# Engineering a minibinder against ribosome-binding factor A

The target is ribosome-binding factor A from a candidate division WOR-3 bacterium.

Target sequence: MQHRDKRVADAIKDSVAKIVVSELSDPKIGFVTVTRCHISRDLKNATVYFSILGDETTQKQTFEHLQGARGYIRRRLGQMVVFRVLPELRFALDDMLAHEMHINEIISDLHRNEPGELD

Starting binder: SKIEFLERLFPGASPGEALDIIYTVYLYLKIAVEDSPRGRRALRRALREVERALKRGDRRRAFQALMEVMAQ

Modelled complex:
């Protein structure tokens, strides 16, 4: 992946995460966050991966809710980030297979920003 | 509420599921506090406790440290 593709994917990941956390709260939906994003080489199609906590029923209901909000999320994304062409969004569930790697990411983030009070 | 949902979910979680919950809550909190210097400081303090707790295998204490930030 080229540096430009990574920057675009990261911008989409961060913006969609903020939309989901700040604008799409539904008390009957499970706990959800964005874990990563992949952008196609032509920058026209983005896949956003979600972690959804809860049992199978909660995960299915939450994912269906996210799918129903895709148009809203895409519109909000276009208001938050300037793209030459606003990509189409696809949603997928993240595979929860690398638990220790997730914890290592938390620890790495903590030590990367050690001085704290200037955050 | 998110807090009630997570507190109901965590006790039944396997060790791997518990780590996934901790990680997912961490990702949520990074976003939730990103525009709040006070919130970012609180999260940073909690992450120090998360690190200490996880080094001794205390997943429940790590979860509780993050929940304390969420409650603020």
């Amino acid at each position: 992946m080229q540096h430009r593709d990574k920057r675009v994917a990261d911008a989409i990941k961060d913006s969609v995460a903020k939309i989901v956390v700040s604008e799409l709260s539904d008390p009957k939906i499970g706990f959800v966050t964005v874990t990563r994003c992949h952008i196609s080489r032509d920058l026209k199609n983005a896949t956003v991966y979600f972690s959804i906590l809860g049992d199978e029923t909660t995960q299915k209901q939450t994912f269906e809710h996210l799918q129903g909000a895709r148009g809203y999320i895409r519109r909000r994304l276009g208001q938050m980030v300037v793209f030459r062409v606003l990509p189409e969004l696809r949603f997928a569930l993240d595979d929860m297979l690398a638990h220790e790697m997730h914890i290592n990411e938390i620890i790495s983030d903590l030590h990367r920003n050690e001085p704290g009070e200037l955050d | 509420s998110k807090i009630e949902f997570l507190e109901r979910l965590f006790p039944g979680a396997s060790p791997g599921e518990a780590l996934d919950i901790i990680y997912t809550v961490y990702l949520y909190l990074k976003i939730a506090v990103e525009d709040s210097p006070r919130g970012r400081r609180a999260l940073r303090r909690a992450l120090r406790e998360v690190e200490r707790a996880l080094k001794r295998g205390d997943r429940r204490r790590a979860f509780q440290a993050l929940m304390e930030v969420m409650a603020q």

All structures and effects on binding are computed predictions, untested by experiment.

## Helix 3 and the target's helical surface

Variant 1 changes the starting binder, our first template, from E to L at position 51. The glutamate lies against target I107 and L110 and hydrogen-bonds to target H111. The replacement is predicted to be strongly deleterious, leaving no reliable binding mode. Leucine is nonpolar throughout, so loss of the hydrogen bond is a likely cause.

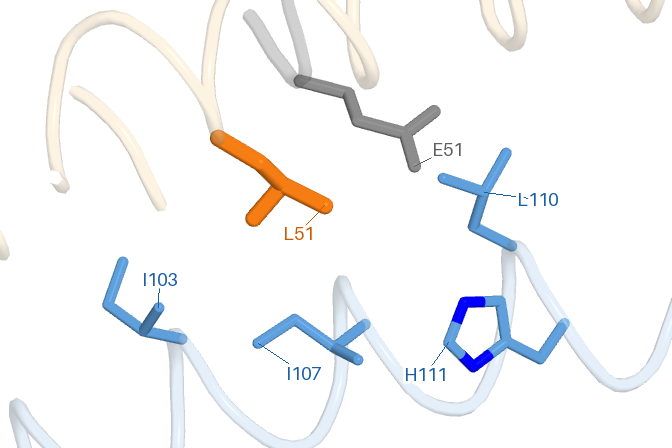
E to L at position 51, with the old side chain gray, the new one orange, and target I103, I107, L110 and H111 blue. Each close-up shows one of several predicted models, with close polar atoms joined by dashes; a bond that most other predictions lack is treated as absent in the text.

## Helices 1 and 2 at the target's strands

Variant 2 combines Y to H at position 28 with P to R at position 37. The tyrosine touches target V21 and F31, while the proline has no consistent partner. The pair greatly underperforms the template in silico. Its placement on the target is uncertain, and the two effects cannot be separated here.

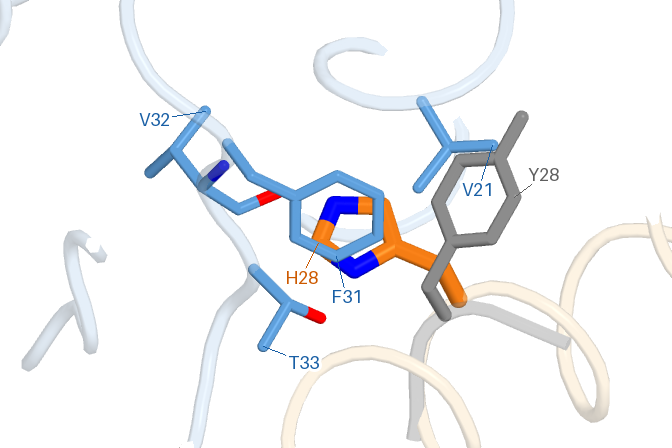
Y to H at position 28, overlaid on the template's pose near target V21, F31, V32 and T33.

Variant 3 changes F to M at position 5, L to I at 19, I to M at 21 and K to H at 30. On the target, the phenylalanine touches F31, L53 and T58, the leucine H99 and I103, and the isoleucine L53, while the lysine forms a salt bridge with D109. The set is predicted to be highly deleterious and yields no dependable complex, perhaps because several contacts are disturbed at once.

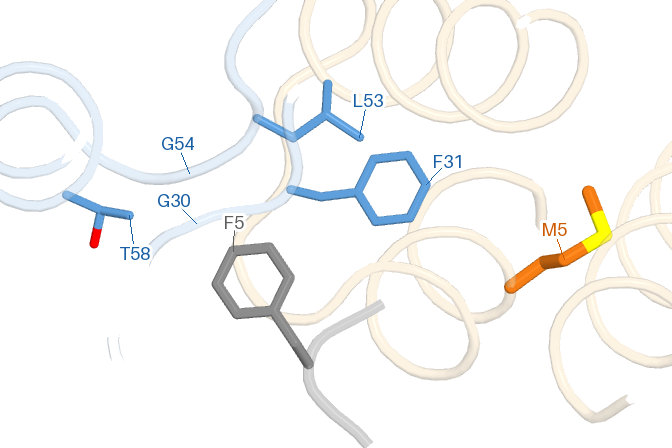
F to M at position 5, overlaid on the template's pose near target F31, L53 and T58.

Variant 4 changes L to V at position 9, T to I at 24, I to T at 31 and K to R at 55. Binder L9 touches target L53 and G54, and binder T24 meets target F31, T33 and L53 while hydrogen-bonding to S51. Binder I31 rests on target A17, K18 and V21, and the lysine has no regular partner. This variant outperforms the template in silico and takes its place.

Binder I24 trades the hydrogen bond to target S51 for packing and gains a backbone hydrogen bond with target T33. Binder R55 reaches target I107, binder T31 keeps its predecessor's partners, and binder V9 loses steady contact. Isoleucine may better suit the partly nonpolar strand surface, although no replacement can be credited alone.

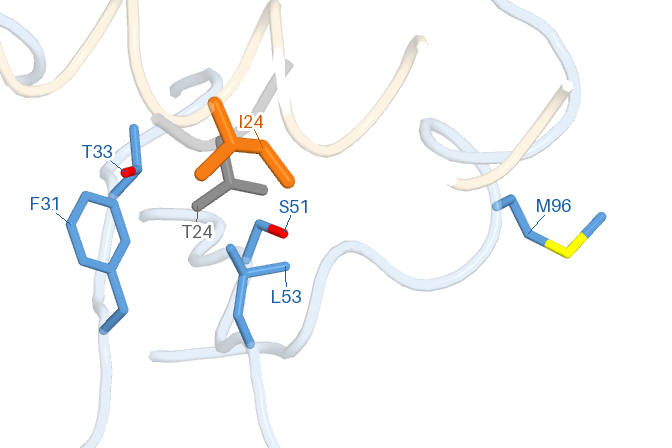
T to I at position 24, with target F31, T33, S51, L53 and M96.

## Along helix 2

Variant 5 pairs K to L at position 2 with Y to A at position 26. The old residues touch target F31 and L110, respectively. The predicted effect is strongly deleterious, with no well-defined complex. Removing the aromatic ring may uncover target L110, though losing the lysine could also matter.

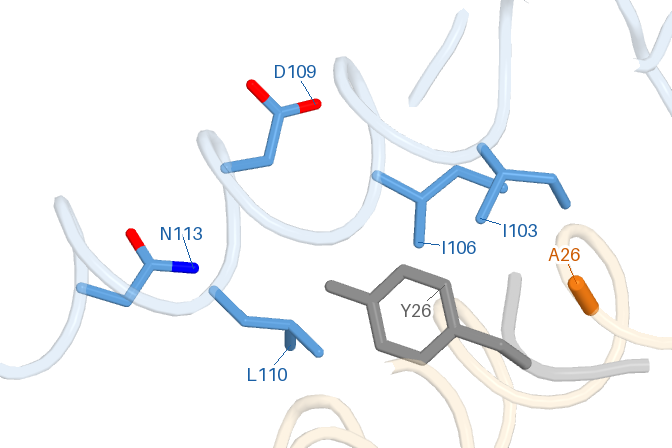
Y to A at position 26, with target I106, D109, L110 and N113.

Variant 6 changes L to N at position 27 and R to Y at position 55. The leucine lies on target T33 and T35, and the arginine on target I107. In silico it underperforms by a wide margin and cannot be placed reliably. One possible cost is burying a polar amide where leucine provides nonpolar packing.

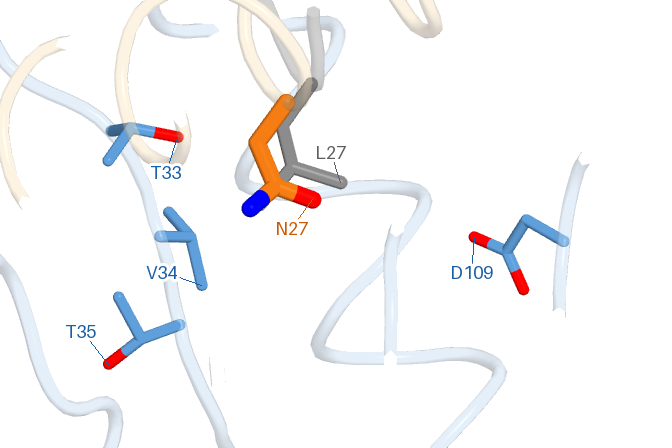
L to N at position 27, with target T33, V34, T35 and D109.

Variant 7 makes one replacement, L to W at position 19, where leucine meets target I103 and I106. It is predicted to be deleterious. Tryptophan touches target H99 and I103 but loses I106, suggesting that the broad ring fits these isoleucines less well.

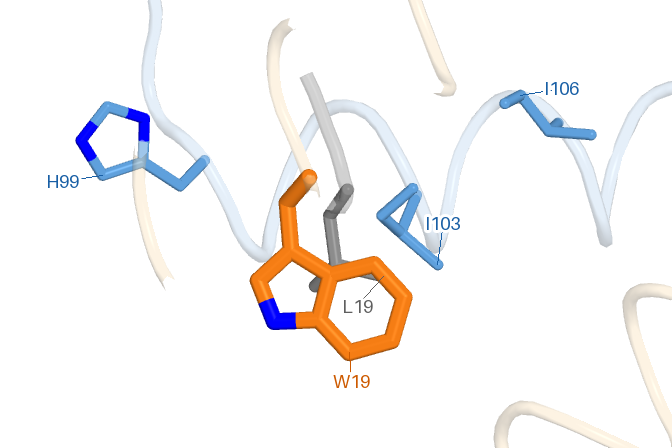
L to W at position 19, with target H99, I103 and I106.

## Around target F31 and I106

Variant 8 combines F to L at position 5 with Y to H at position 28. Both old rings touch target F31, with the phenylalanine also on target L53 and G54 and the tyrosine on target V21. It greatly outperforms the template in silico, and both replacements are carried forward.

Binder L5 sits against target G30 and L53. Binder H28 retains target F31 and adds a hydrogen bond to the backbone of target V32. Smaller side chains may ease crowding while the new bond fixes the helix's orientation. The same histidine appears in variant 2, so its partner replacement evidently matters.

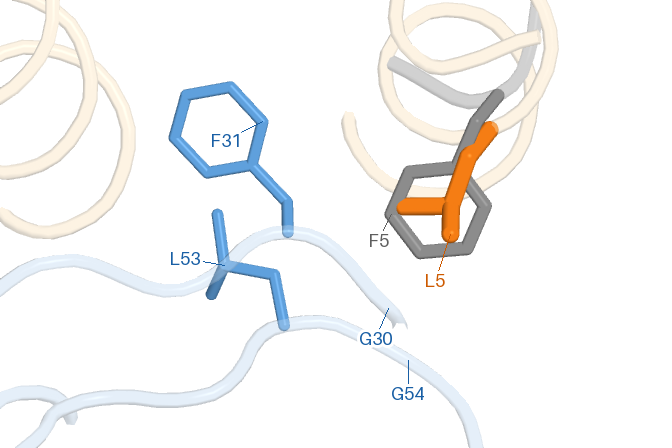
F to L at position 5, with target G30, F31, L53 and G54.

Variant 9 changes L to F at position 19 and V to A at position 50. The leucine contacts target I103 and I106, and the valine grazes target L110. The combination is predicted to be severely deleterious, and no clear binding mode emerges. As in variant 7, an aromatic ring may fit poorly at position 19, but alanine could also loosen the binder's own packing.

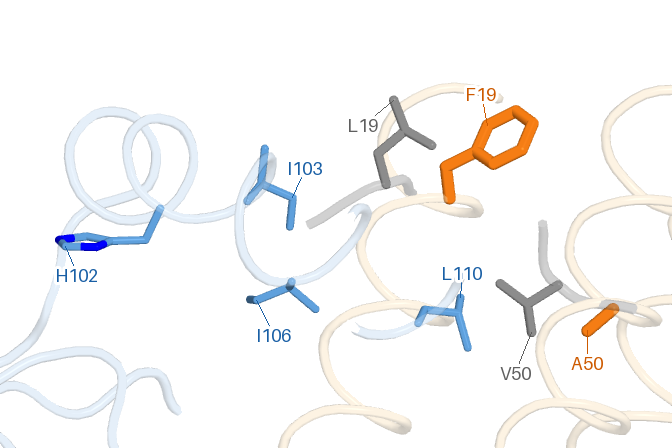
L to F at position 19 and V to A at position 50, with target I103, I106 and L110.

Variant 10 changes K to M at position 2, Y to A at 23, K to S at 30 and R to Y at 41. Binder K2 touches target F31, and binder Y23 lies against target M96, I106 and D109, hydrogen-bonding to the last. The other two only brush target N113 and D119, respectively. The variant underperforms heavily in silico, without a trustworthy pose. Loss of the well-connected Y23 side chain is a plausible but unisolated cause.

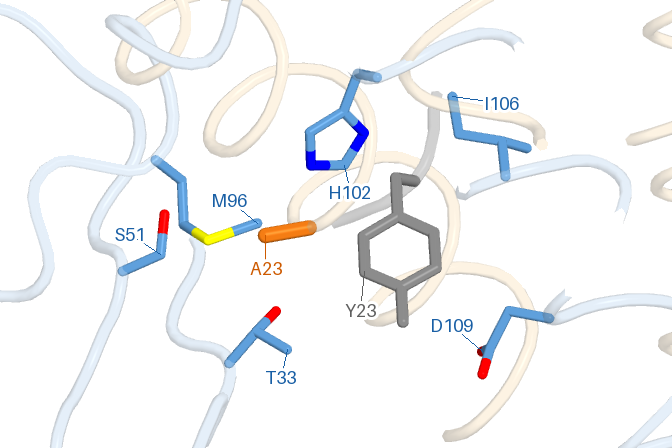
Y to A at position 23, overlaid on the template's pose near target M96, I106 and D109.

Variant 11 changes L to F at position 5 and T to V at position 31. The leucine contacts target G30 and L53, and the threonine target A17, K18 and V21. A strongly deleterious effect is predicted. Valine keeps the same partners and phenylalanine returns to target F31, L53 and G54, but binder H28 loses its bond to target V32 and binder I24 leaves target M96. Together with variant 8, this suggests that the larger ring interferes with nearby contacts, although valine may contribute.

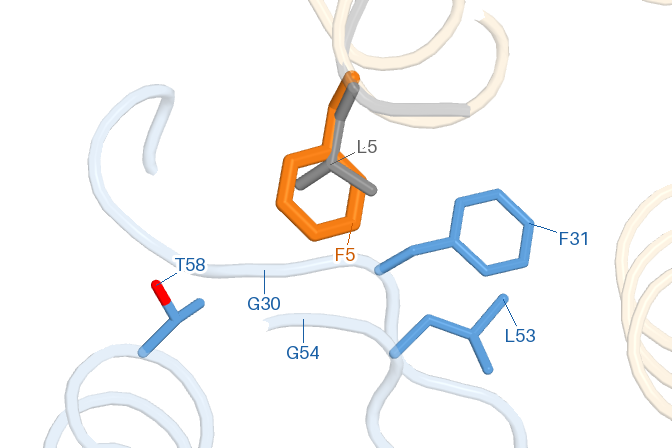
L to F at position 5, with target G30, F31, L53 and G54.

## The edges of the interface

Variant 12 changes only P to L at position 37, where proline lightly touches target D119. It greatly underperforms in silico, giving no reliable complex. So slight a contact does not explain the result. Proline may instead shape the start of binder helix 3, which would also account for variant 2.

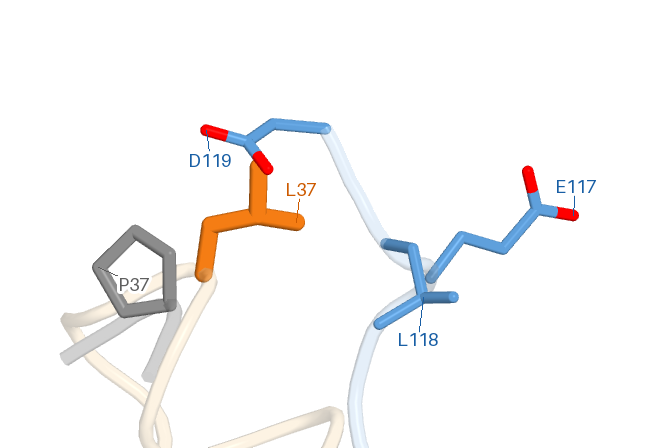
P to L at position 37, overlaid on the template's pose near target E117, L118 and D119.

Variant 13 joins K to A at position 2 with R to Q at position 44. The lysine rests on target F31, and the arginine skims target P115 and G116. The pair is predicted to be highly deleterious. Alanine still touches target F31 and glutamine grazes target L110, N113 and P115, so the contacts offer little explanation. Both replacements remove positive charge, which might matter.

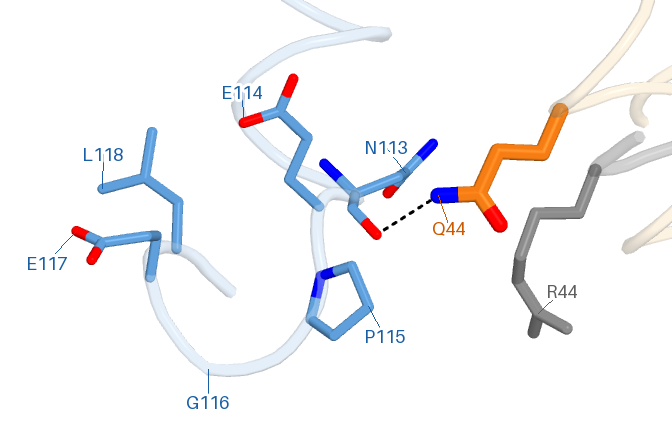
R to Q at position 44, with target N113, E114, P115 and G116.

Variant 14 changes L to F at position 5, V to L at 9, G to K at 12 and E to R at 34. The leucine meets target G30 and L53, the valine and glutamate brush target G54 and K18, respectively, and the glycine has no lasting contact. The design underperforms severely in silico, with its binding mode unresolved. Phenylalanine is again a suspect, though replacing glycine or reversing a charge could also be costly.

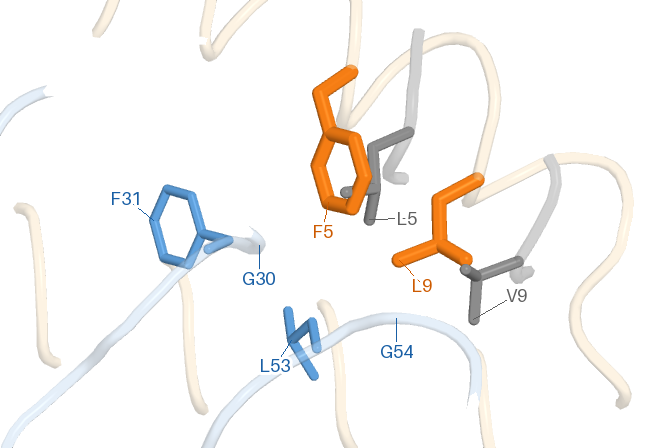
L to F at position 5 and V to L at position 9, with target G30, F31, L53 and G54.

Variant 15 changes P to A at position 11, which has no persistent target contact. The replacement is predicted to be beneficial and enters the template. Alanine also stays off the target, and binder I24 loses its contact with target F31 and its backbone bond with target T33. These contacts do not explain the gain, but alanine may suit binder helix 1 better.

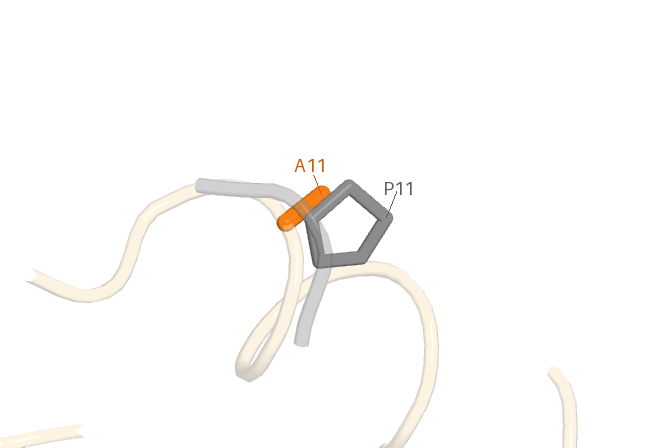
P to A at position 11, with no target residue near enough to draw.

## Around target L53 and L97

Variant 16 changes I to F at position 21, where isoleucine touches target L97. It underperforms the template in silico. The ring reaches target L53 as well as L97, but binder D20 loses target L97 and binder Y23 loses target M96. The added bulk probably displaces neighboring contacts.

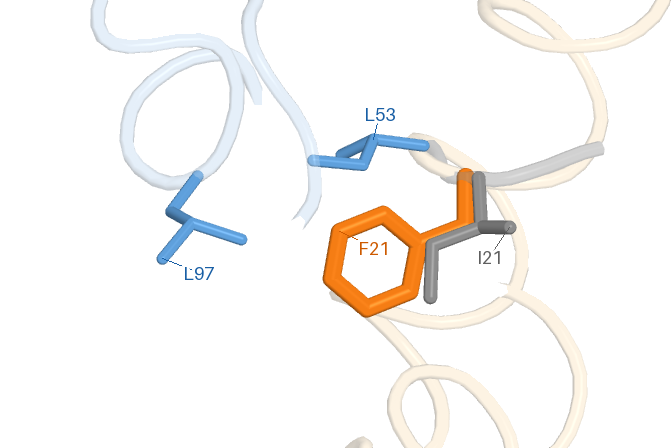
I to F at position 21, with target L53 and L97.

Variant 17 changes L to M at position 6, where leucine lies against target F31 and L53. The predicted effect is deleterious. Methionine keeps both partners, so the cause is unclear, though its more flexible chain may cost more to hold in place.

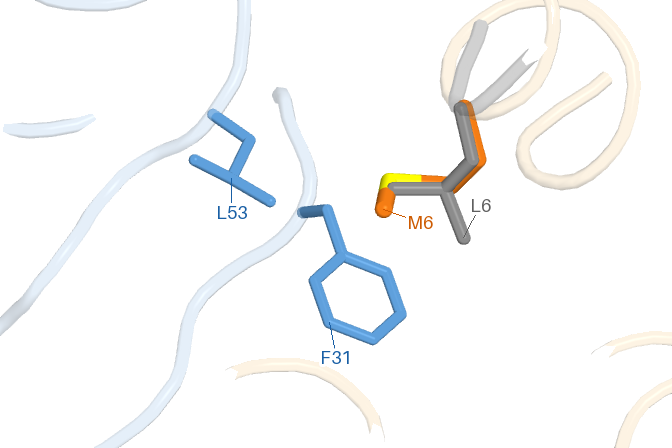
L to M at position 6, with target F31 and L53.

## The whole interface

Variant 15 is the best design overall and far outperforms the starting binder in silico, with a confidently modeled interface. It carries the new residues L5, V9, A11, I24, H28, T31 and R55.

Final binder: SKIELLERVFAGASPGEALDIIYIVYLHLKTAVEDSPRGRRALRRALREVERALRRGDRRRAFQALMEVMAQ

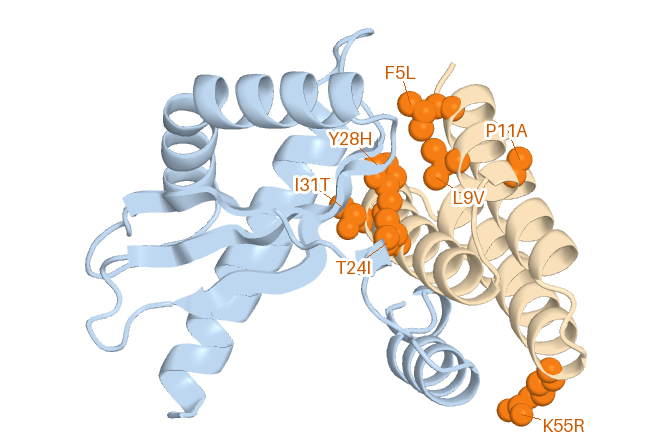
The final complex, with the target pale blue, the binder pale orange and side chains that differ from the start as orange spheres.

At the target's strands, around F31 and L53, the predictions favor branched aliphatic side chains at binder positions 5, 6 and 24, together with a histidine at 28 that bonds to the backbone of target V32. Along the target's helical surface, they favor leucine at 19 against I103 and I106, and glutamate at 51 as a partner for H111. Less directly, they support keeping tyrosines at 23 and 26, against target D109 and L110, respectively.

Away from these patches, the models prefer alanine at binder position 11 and proline at 37. They disfavor aromatic bulk at 19, 21 and probably 5, methionine at 6, and the joint removal of positive charge at 2 and 44.